Biochemist: A binder for this KTSC domain-containing protein from Agrobacterium has to satisfy an exposed strand edge and cover hydrophobic side chains that lie among charged ones. How does a minibinder manage both?

The target is: MKVLLKSKLIEGVDYDESANRLKIFLTNGQRREYCGVPRDVYEGFVDAESPGSYYVRQVRGNFSHNVQHQ

The starting design is: MKSKFEVYIEGITEKELEKIAKELKREIEREIKRRGYKLKVTYKVEKEGKYTVLHVTATPLSRKNAGEASFEIKELIIQLLLEKLQALAN

In silico complex, binder last:
């Protein structure tokens, strides 16, 4: 029985406003945590038509992340 | 933010996958409640050429842990789906 999964890059996002921390859940099973992220960036992410495109353009290049967190 | 994915399956009928989807719905709803997630999950089965396709949409009902909920529940759906497909093939 042959099975193919089709999914987008971003599965979900969580935001901790008190710490300005954005947690990104990727399709490949990785979790990434970005520090120093203003709430407005999180809100833009949630509202984006293409979360993957938004992530690449507005998050990955602009904020530091910790792939090993968790 | 909604989480969407599709599973394309060759060698299963629409009726067989619909039965599996009903089982998944019950099991996943129990697990969502057990974990305290606020997440609505919907399932749609359709035929596309040689594939029978399961469409899954997860819609957070709250922003609290929405990303974790979508991520964990998708992993669980795929795990259970593969187990049920393996059982069907035996």
């Amino acid at each position: 029985m042959k099975v193919l999964l089709k999914s987008k890059l971003i599965e979900g996002v969580d935001y901790d406003e008190s710490a300005n921390r954005l947690k990104i859940f990727l399709t490949n099973g990785q979790r990434r945590e970005y520090c120093g992220v203003p709430r407005d960036v999180y809100e833009g992410f949630v509202d984006a038509e293409s979360p993957g495109s938004y992530y690449v353009r507005q998050v990955r290049g602009n904020f530091s992340h910790n792939v090993q967190h968790q | 933010m909604k989480s969407k994915f599709e599973v394309y399956i060759e060698g299963i009928t629409e009726k067989e996958l619909e039965k599996i989807a009903k089982e998944l719905k019950r099991e996943i709803e129990r697990e969502i409640k057990r974990r305290g997630y606020k997440l609505k999950v919907t399932y749609k089965v359709e035929k596309e050429g040689k594939y029978t396709v399961l469409h899954v949409t997860a819609t957070p009902l709250s922003r609290k842990n929405a990303g974790e909920a979508s991520f964990e529940i998708k992993e669980l759906i795929i795990q259970l789906l593969l187990e049920k497909l393996q059982a069907l093939a035996n």

Structural biologist: All structures and binding effects here are predictions, and may be mistaken. The binder's first strand pairs with the backbone of target Lys2, Leu4 and Lys6, while its second helix lies across the target's sheet. Each mutant is built on the best design so far.

Biochemist: Binder Glu68, in that helix, touches target Phe25, and its backbone hydrogen-bonds to target Asp14, bringing like charges close. Does E68D improve binding?

Structural biologist: No, it is predicted to bind worse, and no reliable docking emerges. Aspartate keeps the charge on a shorter arm, so it may lose the packing without relieving the repulsion.

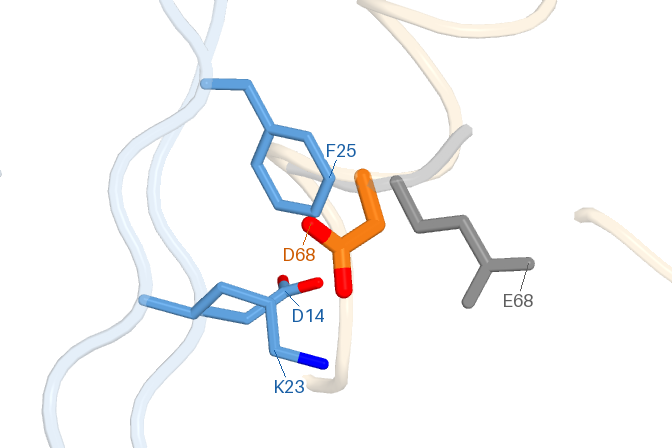
E68D overlaid on the earlier pose, with the old side chain gray, the new one orange, and target Asp14, Lys23 and Phe25 blue. The close-ups each come from a single predicted structure, whose polar contacts are dashed; the text follows the consensus of the predictions, so the two can differ.

Biochemist: Binder loop residue Arg63 touches target Tyr42 and forms a salt bridge with target Glu43, near target Arg39. The backbone of binder Ala66 bonds to target Asp14. Where does R63K+A66S rank?

Structural biologist: Below the starting design in predicted binding, with its placement uncertain. Lysine lacks arginine's flat guanidinium, and serine favors helices less than alanine does. Either replacement could be responsible.

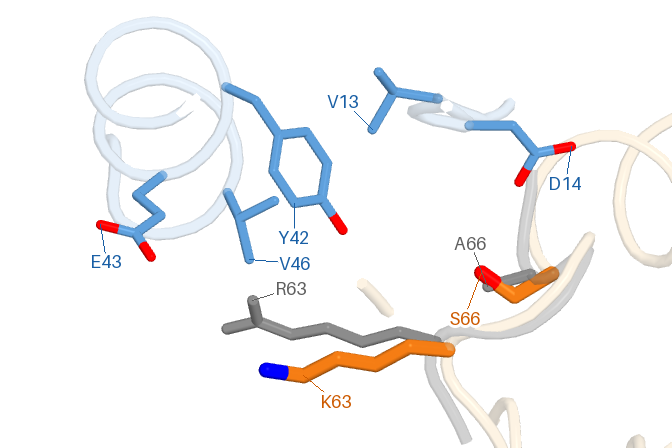
R63K+A66S with target Val13, Asp14, Tyr42, Glu43 and Val46.

Biochemist: In the binder's first strand, Glu6 and Glu10 pair with target Lys6 and Lys2. True or false: E6T+E10K binds less tightly.

Structural biologist: True, as modelled, and the new contacts are unclear. Backbone pairing needs no glutamate, but removing negative charge beside the target's lysines, and adding a positive one, may discourage the strands from meeting.

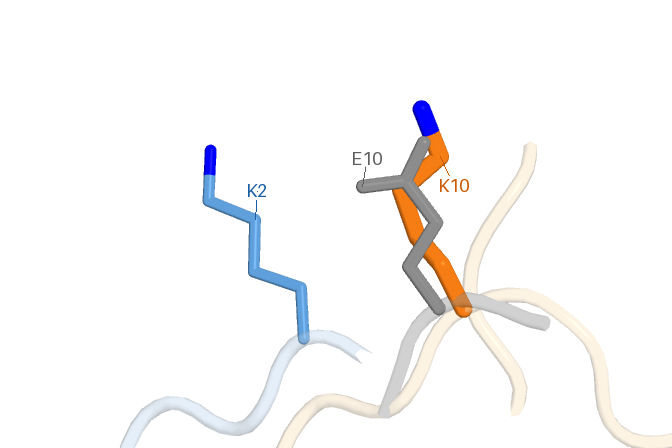
E10K overlaid on the earlier pose beside target Lys2.

Biochemist: Phe71, in the binder's second helix, rests against target Phe25, Gly29 and Arg31. Is F71Q an upgrade?

Structural biologist: No, it's a predicted downgrade, without a dependable bound arrangement. A flexible, polar amide probably covers that patch less well than an aromatic ring. The starting design stays.

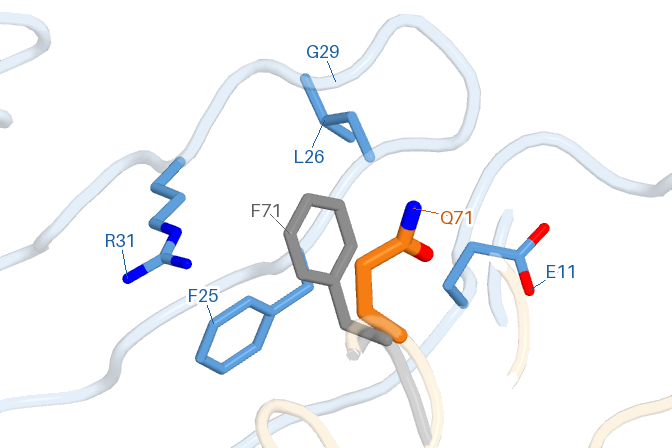
F71Q overlaid on the earlier pose, with target Glu11, Phe25, Leu26, Gly29 and Arg31.

Biochemist: Along that helix, binder Lys74 hydrogen-bonds to target Ser7 and forms a salt bridge with target Glu11. Binder Glu75 has no steady partner. Does K74R+E75Q help?

Structural biologist: Yes, predicted binding goes up, and both replacements carry forward. Arg74 keeps those contacts and reaches target Thr27, while binder Ser70 now touches and hydrogen-bonds to target Glu11. The broader guanidinium may suit this polar patch, though removing the neighboring negative charge could also contribute.

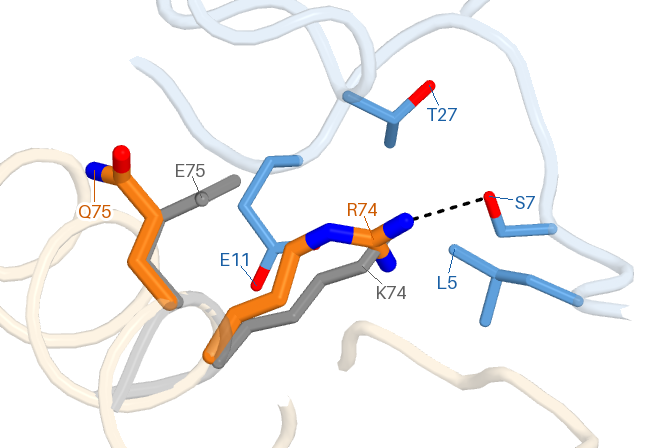
K74R+E75Q with target Leu5, Ser7, Glu11 and Thr27.

Biochemist: Glu48, in the binder's second strand, makes no lasting contact with the target. How does E48K rank against the best design so far?

Structural biologist: Above it in the predictions, so it is kept. Lys48 has no steady target partner either, so contacts don't explain the gain.

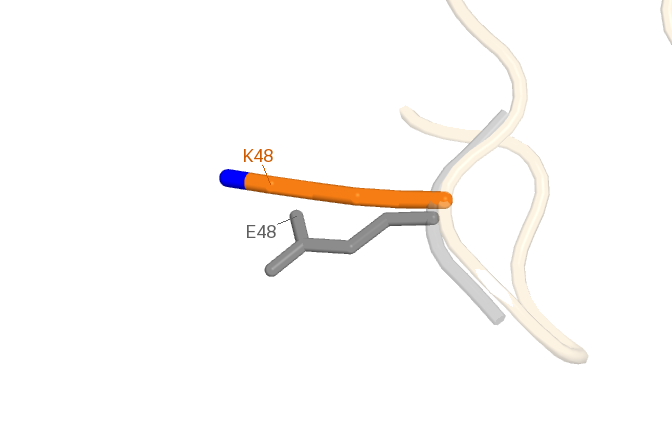
E48K, with no target residue close enough to draw.

Biochemist: Binder Phe71 now touches target Gln30 as well as Phe25, Gly29 and Arg31. True or false: F71Q weakens binding in this background.

Structural biologist: True, it is predicted to bind far less tightly, and cannot be placed reliably. Losing in both backgrounds suggests that the ring is an important anchor.

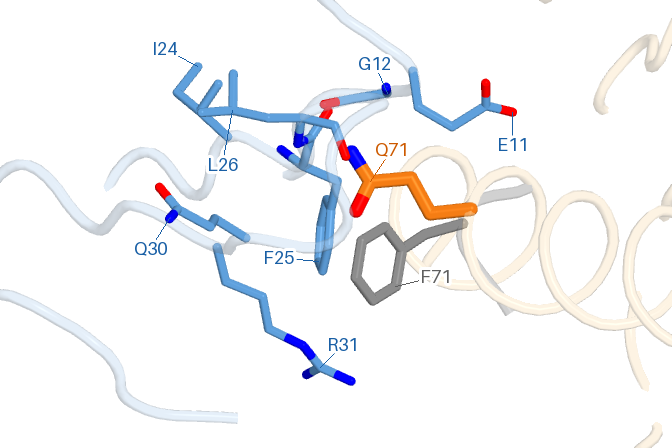
F71Q overlaid on the earlier pose, with target residues including Phe25, Gln30 and Arg31.

Biochemist: Ala58, in the binder's third strand, has no consistent target contact. Is A58K an upgrade?

Structural biologist: Yes, it's a computed upgrade, and it carries forward. Lys58 forms a salt bridge with target Glu11, which binder Arg74 already engages. Lysine apparently spans a gap that alanine cannot, delivering a complementary charge.

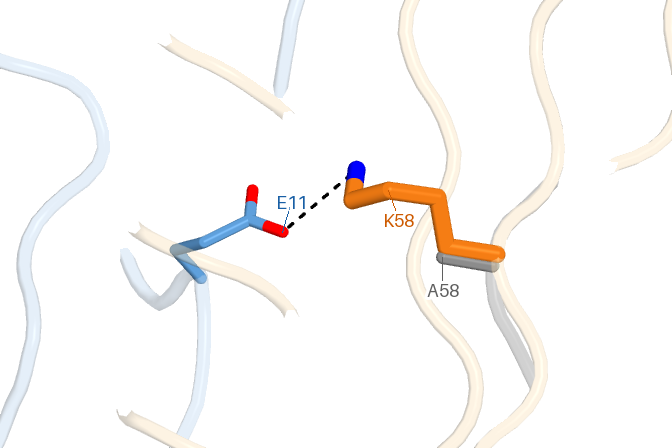
A58K with target Glu11.

Biochemist: With binder Lys58 paired to target Glu11, does K58R make binding better?

Structural biologist: No, it is expected to bind worse, so lysine stays. Arg58 keeps the salt bridge, binder Ser3 gains a hydrogen bond to that glutamate's backbone, and binder Phe71 now touches it too. Those contacts don't account for the loss; perhaps the bulkier group fits this crowded spot less comfortably.

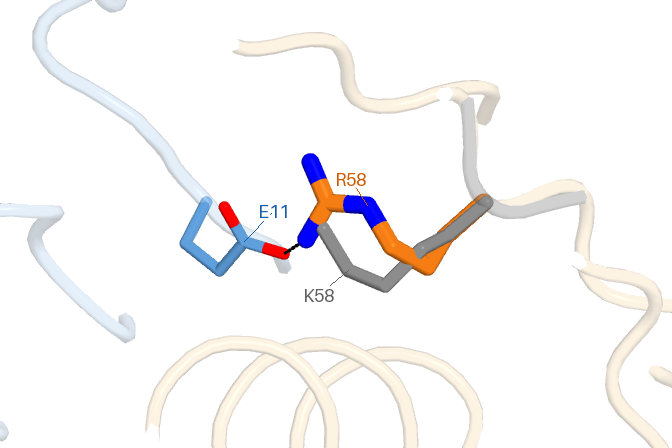
K58R with target Glu11.

Biochemist: Binder Lys58 and Arg74 share target Glu11, and the arginine also meets target Ser7 and Thr27. Where does K58I+R74K rank?

Structural biologist: Far below the best design so far in predicted binding, with no trustworthy pose. Isoleucine cannot form a salt bridge, and lysine offers fewer hydrogen bonds than arginine. The network around the glutamate probably suffers, but I can't apportion the loss.

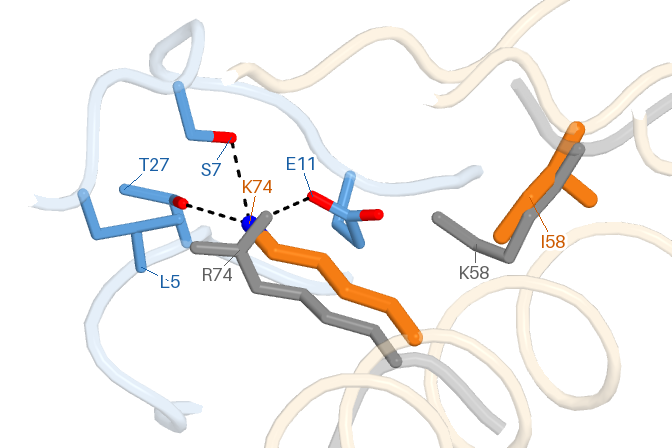
K58I+R74K with target Leu5, Ser7, Glu11 and Thr27.

Biochemist: Binder loop residue Asn65 grazes target Asp14, and Leu85, in the binder's second helix, touches target Met1. True or false: N65D+L85F binds less tightly.

Structural biologist: True, and the predicted loss is large. Phe85 touches target Met1 and Val3, while Asp65 has no steady contact. Binder Ala66 shifts its backbone bond from target Asp14 to Val13, binder Glu68 takes over target Arg31 from binder Glu72, and binder Ser70 loses its packing against target Glu11. Repulsion between the new aspartate and target Asp14 might displace the helix, but so might the larger ring.

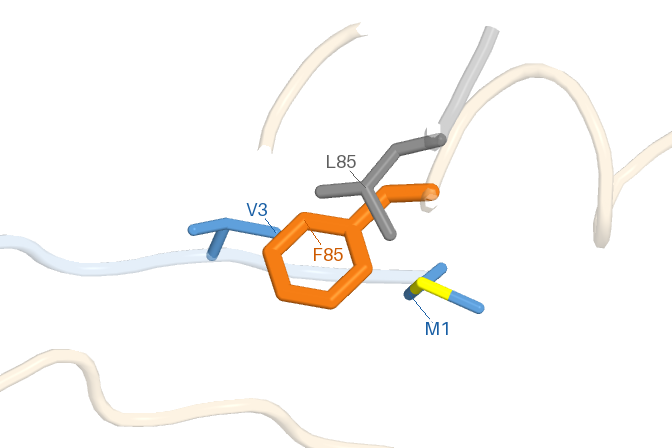
L85F with target Met1 and Val3.

Biochemist: Ile9, in the binder's first strand, lies against target Met1 and Val3. Is I9A an upgrade?

Structural biologist: No, it's predicted to be a sideways move, and isoleucine stays. Ala9 only brushes target Lys2, suggesting that this stretch relies more on backbone pairing than on that side chain.

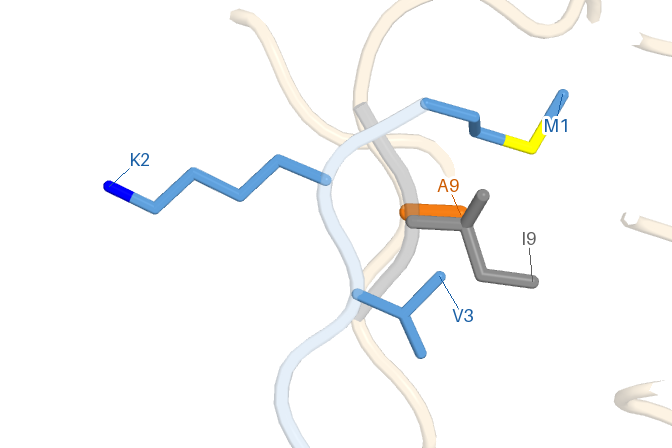
I9A with target Met1, Lys2 and Val3.

Biochemist: Binder Lys48 has no regular target partner. Does reverting it with K48E improve binding?

Structural biologist: No, computed binding stays about the same, and Glu48 again makes no steady contact. Lysine remains, although its earlier advantage doesn't show in this background.

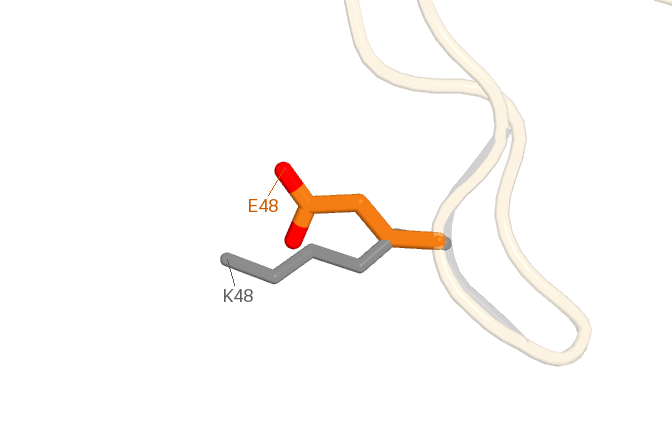
K48E, with no target residue near enough to show.

Biochemist: Binder Glu10 pairs with the backbone of target Lys2, and binder Asn65 skims target Asp14. How does E10W+N65R rank?

Structural biologist: Level with the best design so far, as modelled, so it isn't adopted. Trp10 keeps the pairing and leans against target Lys2, Arg65 scarcely reaches target Asp14, and binder Ile9 loses target Val3. These changes may be minor or may cancel.

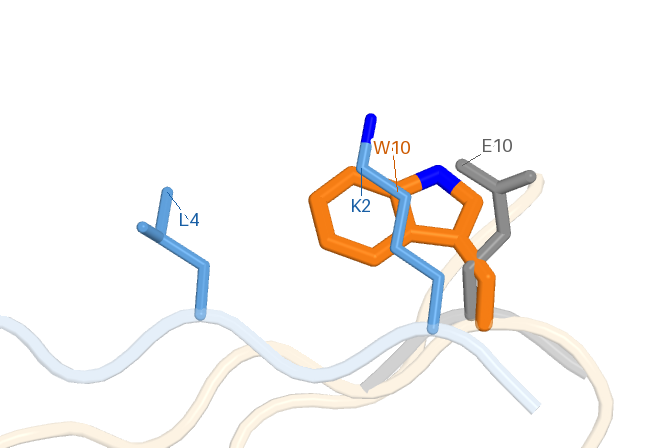
E10W with target Lys2 and Leu4.

Biochemist: Take binder Asn65 alone, with its glancing contact to target Asp14. True or false: N65K binds less tightly.

Structural biologist: False; predicted binding is roughly equal, and asparagine stays. Lys65 also hardly meets the aspartate and forms no salt bridge, which may be why the opposite charge adds nothing.

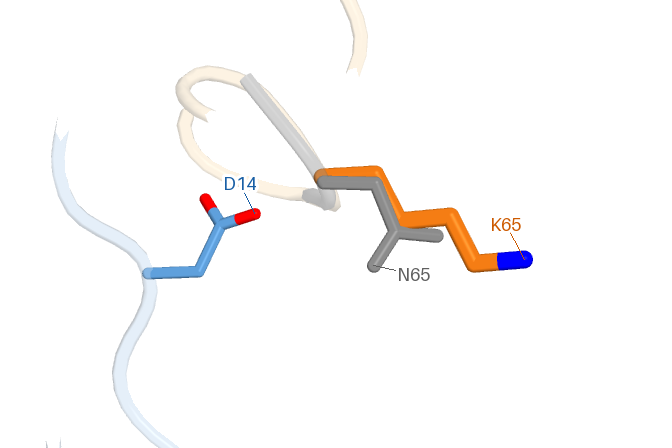
N65K with target Asp14.

Biochemist: Glu72, in the binder's second helix, forms a salt bridge with target Arg31. Is E72Q an upgrade?

Structural biologist: No, it's a sideways move in the predictions, and isn't kept. Gln72 only grazes that arginine, and binder Ile9 loses target Val3. However, binder Glu68 leaves its unfavorable approach to target Asp14 and picks up the salt bridge, plausibly compensating.

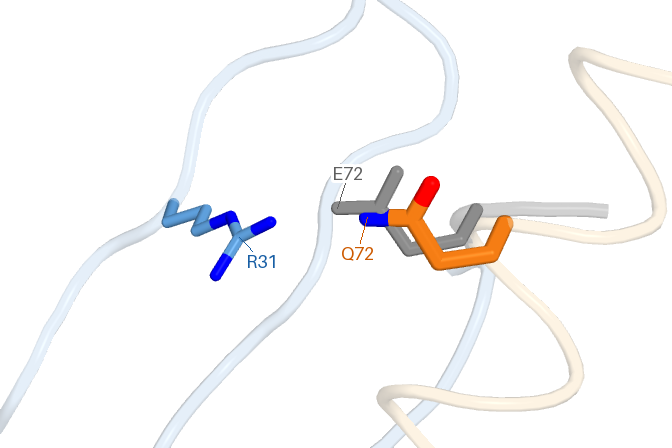
E72Q with target Arg31.

Biochemist: Binder Arg74 contacts target Ser7, Glu11 and Thr27. Does R74S bind better?

Structural biologist: No, it is predicted to bind worse. Ser74 hydrogen-bonds to target Glu11, and binder Ser3 gains a bond to that residue's backbone, but the arginine's salt bridge and other contacts disappear. Both reach and charge seem to matter here.

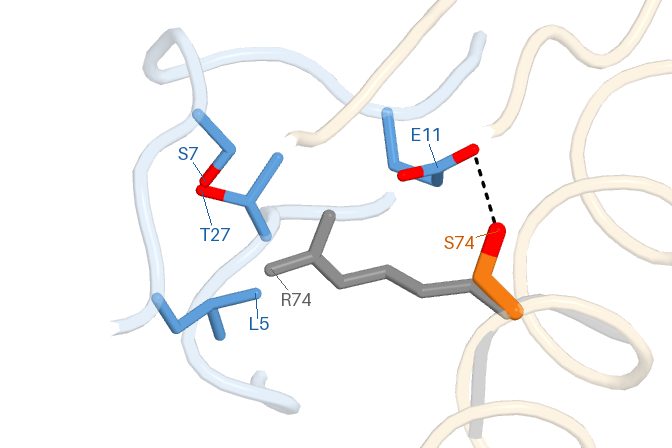
R74S with target Leu5, Ser7, Glu11 and Thr27.

Biochemist: Which design is best overall?

Structural biologist: The mutant carrying E48K+A58K+K74R+E75Q. It is predicted to bind far better than the start, with a confidently modelled interface.

Its sequence is: MKSKFEVYIEGITEKELEKIAKELKREIEREIKRRGYKLKVTYKVEKKGKYTVLHVTKTPLSRKNAGEASFEIRQLIIQLLLEKLQALAN

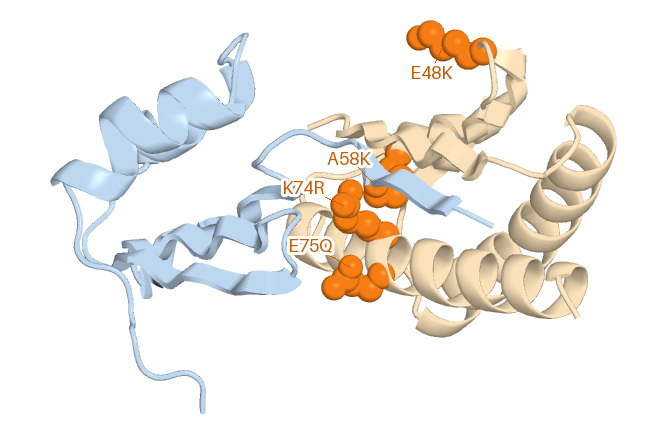
The final complex, with the target pale blue, the binder pale orange, and side chains that differ from the start as orange spheres.

Biochemist: So what does this target want from a binder?

Structural biologist: The predictions favor a strand paired along the target's edge and a helix that sets an aromatic ring, Phe71, against target Phe25, Gly29 and Arg31. They also favor long, positive side chains around target Glu11: lysine rather than arginine at binder position 58, and arginine at 74, accompanied by Gln75. Binder positions 9 and 72 tolerate the replacements tried, positive charge at 65 brings no evident gain, and the benefit of binder Lys48 is uncertain.

They disfavor glutamine at binder position 71, serine at 74 and a shorter acid at 68. The pairs R63K+A66S and E6T+E10K, and especially K58I+R74K and N65D+L85F, are also predicted to weaken binding, though no single member can be blamed.